Client: How does a nanobody grip a site that mixes greasy side chains with acidic loops and basic helical residues? Burying the first kind pays, but buried charges need partners. My target is a glycosyltransferase family 25 protein from Alcaligenaceae.

Target sequence: MKIFVINMKTSVDRRARIQQELLGFDYEFFVADNLKEEPNHFIYSLYNPNKTKKYKGYQLTVPELGVFASHISLWRKCIELDESILILEDNIEVSNDLLGYLDTVKTLADKYGMLKLCNLFDCEYKVVEGIDEKYQVATYMNKTGLGAQAYVITPRVAQVYLDFVPGFFEPVDDFMEHEWRTKQTVYNVIPNLVNRADVSSTIGRRKVKDGARVWSKIIPEVYRCYIRFQRAIYNKRYK

Starting nanobody: EVQLVESGGGVVQPGGSLRLSCVASRIIFSLTFVAWYRQTPGNQRDWLATIITPRIILYADSVKGRFTVSRDNAKNTVYLQMNSLRPEDTALYYCRDYVNNYWGQGTLVTVSS

The two are predicted to dock like this:
Amino acid sequence: MKIFVINMKTSVDRRARIQQELLGFDYEFFVADNLKEEPNHFIYSLYNPNKTKKYKGYQLTVPELGVFASHISLWRKCIELDESILILEDNIEVSNDLLGYLDTVKTLADKYGMLKLCNLFDCEYKVVEGIDEKYQVATYMNKTGLGAQAYVITPRVAQVYLDFVPGFFEPVDDFMEHEWRTKQTVYNVIPNLVNRADVSSTIGRRKVKDGARVWSKIIPEVYRCYIRFQRAIYNKRYK
Amino acid sequence: EVQLVESGGGVVQPGGSLRLSCVASRIIFSLTFVAWYRQTPGNQRDWLATIITPRIILYADSVKGRFTVSRDNAKNTVYLQMNSLRPEDTALYYCRDYVNNYWGQGTLVTVSS
């Protein structure tokens, strides 16, 4: 299975750290575009900032847009290779089990369409099948674990995600986890085979825009209720 | 080493048309996620158009309605059809492959009477 690691060129320490973390793996770097150096990047023709402001109460950061562009590029690469790929961000730690499980997670991703190996937050899962005594395949219940740090994707699901990219207004993890939009269920390995590393990720990742207007505070709350409702419907129908 | 090769540049009068082509120097991958850029002396490369899938084709406002990106799967070639050319379209034109992150060397387009 081909493995790609998204890396920001400006993070020399992160590159050295991730190279040490992935000793024994066969992988390639995918260098993310620096959107500060490319203000007319194609991602801005896909992104809908007015929707983000309205429904999320903030704007996506320049780094978040760069990360999304990297995932889009790798989804297209997945389709061109016509085989499942493992996508990693450079802010991860791998479990001792990951290397020995690569063939297993590829087979499961081929069966289910995609498979997350990392969730950032605890949430409730519905178990779909056991892998062994330690690991299970599961889907989300009322909440999701967030993060796009490590997942296997198939060409079929990559094509579906690409079809829904125009007009995106949410971070890439929310985009994938809003399953009712794409009709693609997110499958997870639990417990995590990959975790987020404690590297300079303490920077406020989602800046909440201070809105003096009542609507700027109410609409995001209503939107969060809409998300919960849509997830409940999707879960009842497809899970 | 693999590089992209642009062709079809030249000198044309205002209101004229040109079609640029983008191919790989060796046939080792499909050109499916390709962008066109242009650059004038002393300026950064300016994004013009991108094809991501056959159904997702994006244009900068400056060229929308005048330029068209297309792809010929059989020839593994991406085209930029440039119509209603203006003197301000004079630039060095590049293609970029986002899947493999390759750039071309550029083809010069001059719009002059």

Consultant: The structures, and every verdict on binding, are computed rather than measured. Numbering runs sequentially along each chain, not by an antibody scheme. Mutations are always in the nanobody, and the parent is the best design so far.

Client: In CDR3, V99 rests against target R76 and K77, and N100 grazes that lysine. Does the V99A/N100Y variant lose affinity?

Consultant: Yes, predicted affinity falls. A99 keeps the backbone hydrogen bond to target K77, and Y100 leans on the same lysine. Position 99 no longer touches target R76, which may be the cost.

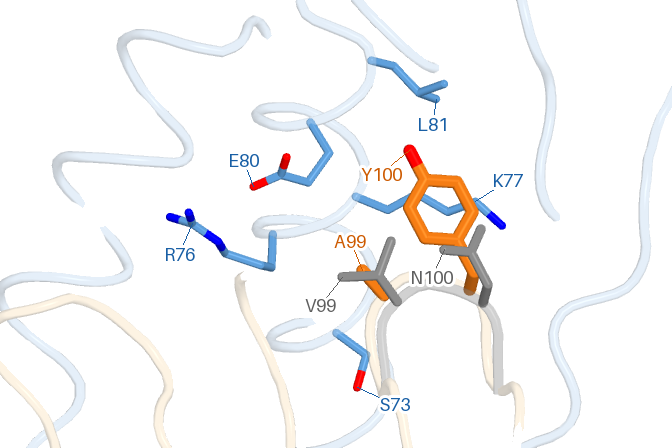
V99A and N100Y near target R76 and K77, with old side chains gray, new ones orange and target residues blue. Here and below, any dashes link polar atoms that lie close in one sampled model; the text goes by what most predictions agree on, which may be fewer bonds.

Client: F33 in CDR1 nestles among target F42, I72, S73 and R76. Judge F33W with N100R: does binding drop?

Consultant: Yes, it is predicted to drop sharply, with no reliable placement on the target. Tryptophan may be too large, or arginine may repel target K77.

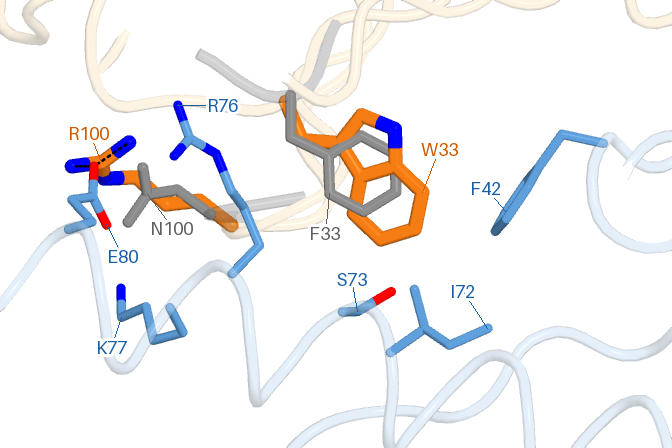
F33W and N100R with target F42, I72, R76 and K77.

Client: I52 in CDR2 touches target F42, and its backbone hydrogen-bonds to target R76. Should I prioritize I52T with V99S?

Consultant: No, expected binding falls steeply. The geometry is uncertain, but both mutations put hydroxyls where nonpolar packing may be needed.

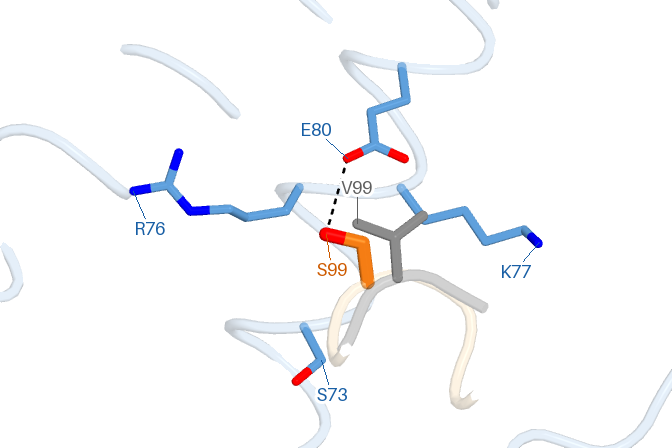
V99S beside target R76 and K77.

Client: In CDR3, R96 forms salt bridges with target D33 and E38, while Y98 lies against target F42. Would dropping R96N/Y98W mean missing a better binder?

Consultant: No, drop it; computed binding declines greatly, and no convincing complex emerges. Asparagine cannot replace the charge, and the larger ring may fit poorly.

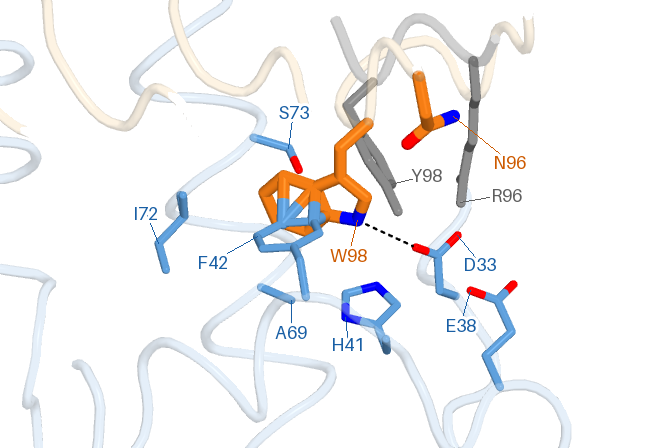
R96N and Y98W with target D33, E38 and F42.

Client: T32 in CDR1 hydrogen-bonds to target R76 and E80. Is binding impaired by T32H with Y98L?

Consultant: Yes, severely, in the prediction. Histidine might disrupt those bonds, or leucine might meet target F42 badly, but there is no dependable structure to tell.

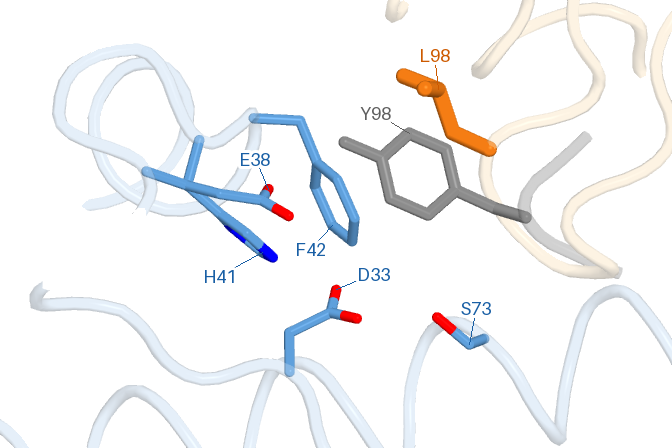
Y98L near target H41, F42 and S73.

Client: T50 in CDR2 only brushes target F42. Does the T50Q/Y98Q/N100A variant lose affinity?

Consultant: Yes, much of the predicted affinity is lost, and the binding mode is unresolved. Two polar amides may be poor neighbours for that phenyl ring.

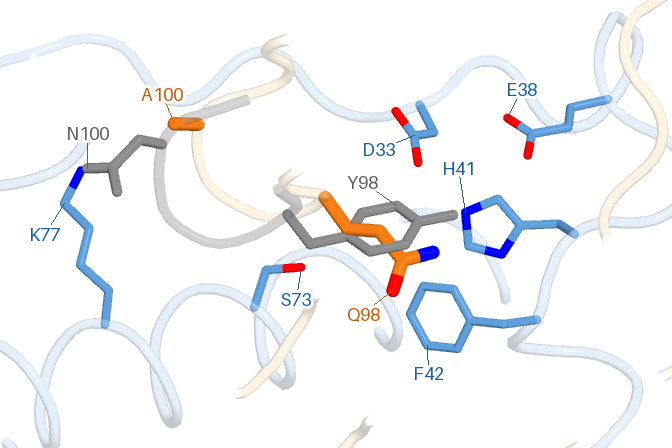
Y98Q and N100A, laid onto the parent's pose, with target F42, S73 and K77.

Client: R55 in CDR2 forms a salt bridge with target D163. Judge T50V with R55Y: does binding drop?

Consultant: No, modelled binding climbs, and this becomes the parent. V50 now presses on target F42, while Y55 finds no lasting partner. Swapping a hydroxyl for a methyl plausibly suits the ring, though the two mutations' effects aren't separated.

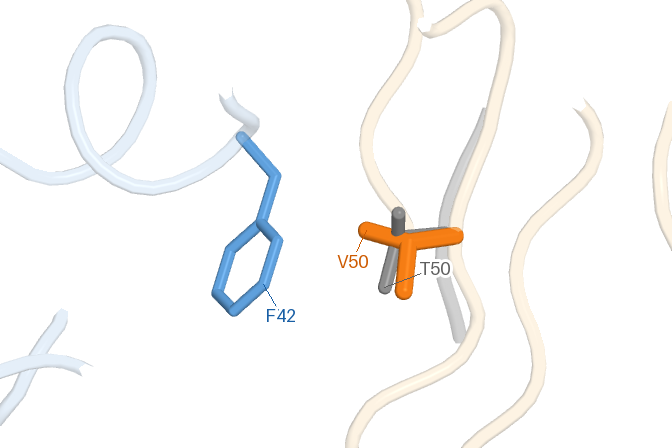
T50V beside target F42.

Client: In this parent, L58 in CDR2 touches target L46, and R96 pairs with target D33. Should I prioritize L58Y/R96K?

Consultant: No, predicted binding falls a long way. Y58 reaches target S45, L46 and P166, and K96 pairs with target D33 and E38. Framework Y37 loses its packing against target E38, but other contacts form, so the contacts don't explain the loss.

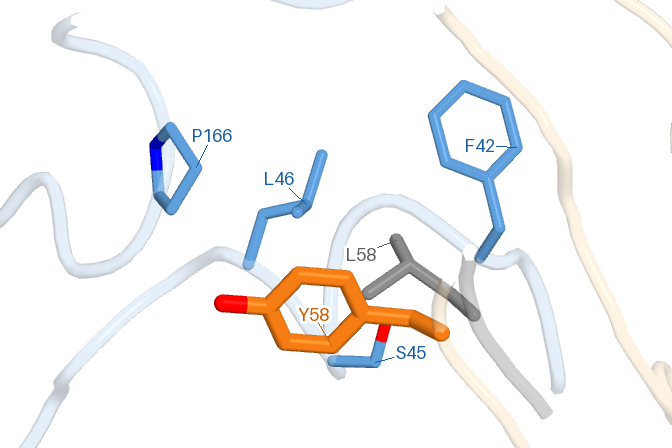
L58Y with target S45, L46 and P166.

Client: Y59 in CDR2 skims target S45. I'm tempted to drop Y59R/R96N. Would I miss a better binder?

Consultant: No, expected binding is far weaker, with no settled arrangement. R96N again removes the charge facing the target's acidic loop, a plausible shared cause.

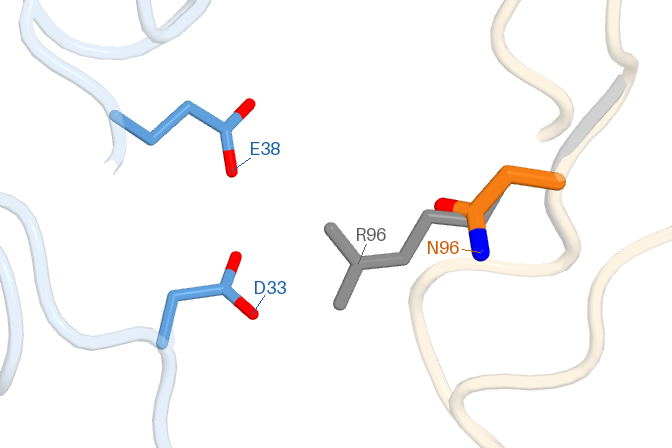
R96N, laid onto the parent's pose, near target D33 and E38.

Client: F29 in CDR1 has no consistent contact, T32 bonds to target R76 and E80, and V50 meets target F42. Is binding impaired by F29L/T32S/V50T?

Consultant: Yes, it is predicted to suffer heavily, and the new contacts can't be trusted. Returning a hydroxyl to position 50 may hurt, but either CDR1 mutation could contribute.

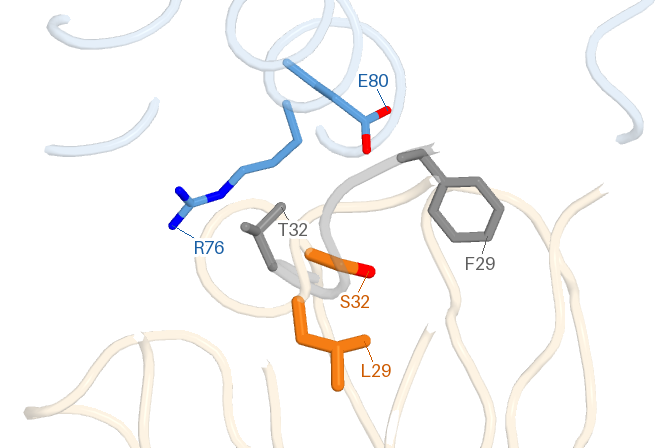
T32S and F29L with target R76 and E80.

Client: I52 still touches target F42 and R76, and Y59 skims target S45. Does I52L/Y59L lose affinity?

Consultant: Yes, the computed loss is large. L52 shifts to target L46, while L59 stays marginal. Nanobody F33 leaves target F42, nanobody T53 leaves target L162, and V99 loses its backbone bond to target K77. Leucine's different branching may unseat neighbouring loops.

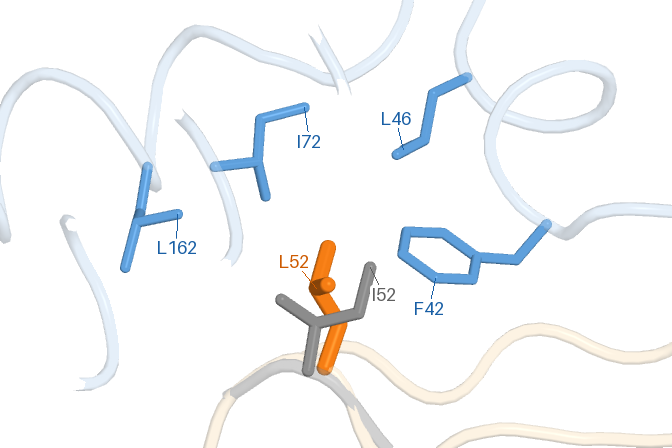
I52L among target F42, L46, I72 and L162.

Client: T53 in CDR2 rests on target L162, L58 on target L46, and T32 bonds to target R76 and E80. Should I prioritize T32S/T53V/L58S?

Consultant: Yes, predicted binding rises, making this the parent. S32 and the V53 backbone hydrogen-bond to target R76, and S58 to target S45. Nanobody I52 moves its packing from target F42 to R76, and framework W47 gains target H41. Closer engagement of the arginine may help, but no single mutation earns the credit.

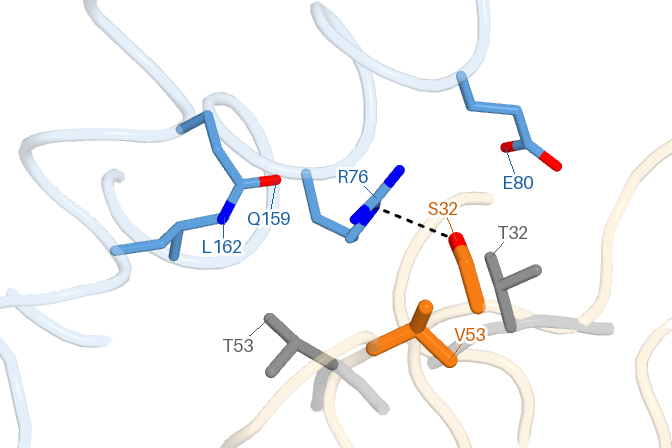
T32S and T53V with target R76, E80 and L162.

Client: Y55 now touches target D163, S58 bonds to target S45, and F33 sits between target F42 and R76. Would skipping F33H/Y55G/S58D mean missing a better binder?

Consultant: No, modelled binding declines sharply, leaving no credible docked structure. Histidine may be too polar there, glycine may loosen CDR2, and aspartate brings charge near a greasy patch.

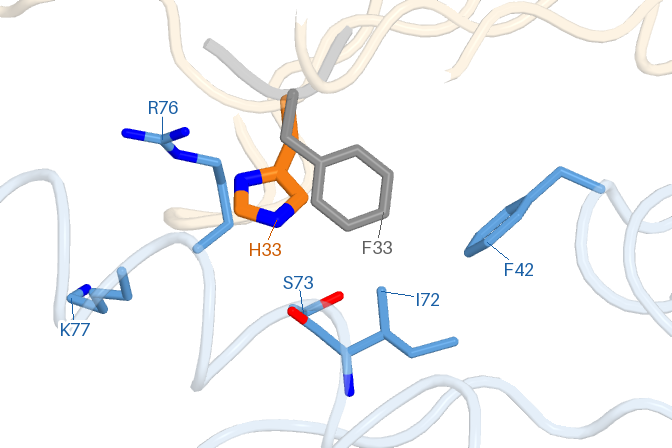
F33H, laid onto the parent's pose, with target F42, I72 and R76.

Client: S32 bonds to target R76, and Y98 lies against target F42. Is binding impaired by S32T/Y98M?

Consultant: Not at all; it is predicted to improve, and both mutations carry forward. T32 keeps the arginine contacts. M98 keeps target F42 and adds a backbone hydrogen bond to target S73, although nanobody Y37 loses packing against target E38. Flexible methionine may let CDR3 settle, but the restored threonine could also matter.

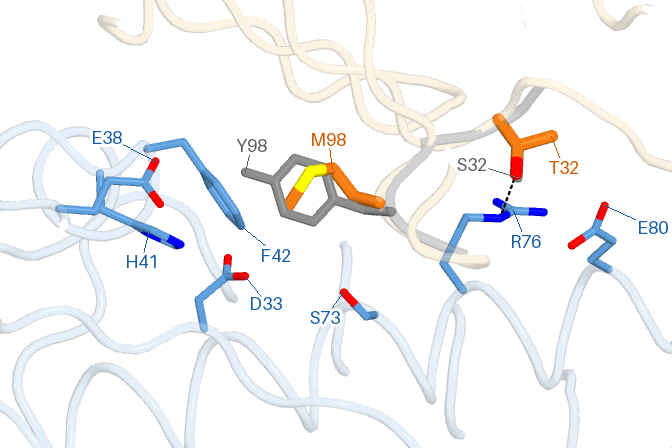
Y98M and S32T with target F42, S73 and R76.

Client: With F33 still against target F42, I72, S73 and R76, and S58 bonded to target S45, does F33Q/S58F lose affinity?

Consultant: Yes, expected affinity plunges, and the orientation is unclear. Removing both the ring at 33 and the hydroxyl at 58 probably sacrifices packing and a hydrogen bond.

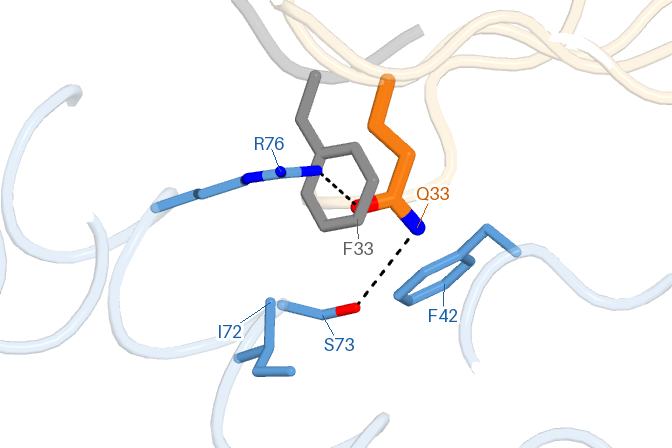
F33Q among target F42, I72, S73 and R76.

Client: Judge F33P/S58I, at those same positions: does binding drop?

Consultant: Yes, steeply, by prediction. I58 meets target F42 and L46, but P33 hardly reaches target R76 and E80. Despite new CDR2 contacts, nanobody T32 loses target R76, and W47 its backbone bond to target N40. Proline probably leaves the ring's space empty and may distort CDR1.

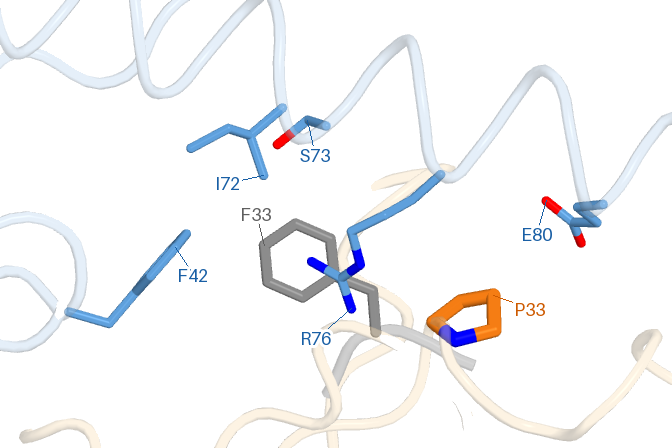
F33P with target F42, I72, R76 and E80.

Client: Which design comes out best overall?

Consultant: The one carrying T50V, T53V, R55Y, L58S and Y98M, with position 32 back to threonine. It is predicted to bind far better than the start, with a confidently modelled interface.

Its sequence: EVQLVESGGGVVQPGGSLRLSCVASRIIFSLTFVAWYRQTPGNQRDWLAVIIVPYIISYADSVKGRFTVSRDNAKNTVYLQMNSLRPEDTALYYCRDMVNNYWGQGTLVTVSS

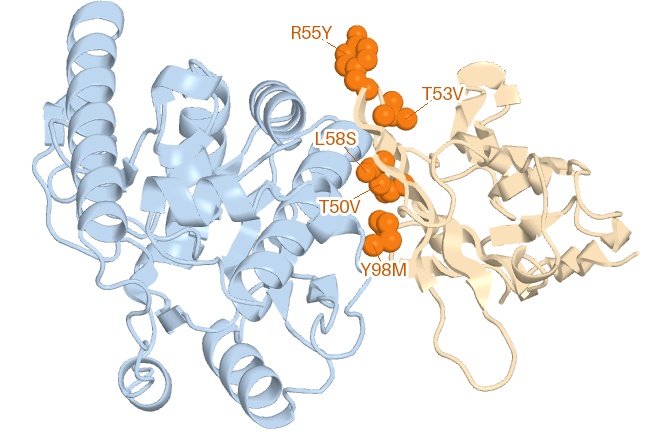
The final complex, target pale blue and nanobody pale orange, with side chains that differ from the start as orange spheres.

Client: So what does this target want from a binder?

Consultant: The predictions favor a nonpolar cluster around target F42, supplied by nanobody F33, W47, V50 and M98, with polar partners around it. Target R76 takes hydrogen bonds from nanobody T32 and the V53 backbone, target S45 from the small hydroxyl of S58, and target D33 pairs with positively charged R96. Nanobody V99 covers target R76 and K77, whereas the salt bridge to target D163 appears dispensable.

They argue against replacing nanobody F33, I52 or R96, putting polar side chains at 50, shrinking V99, or placing an aromatic ring at 58. Those mutations always came with others, so each warning is an inference.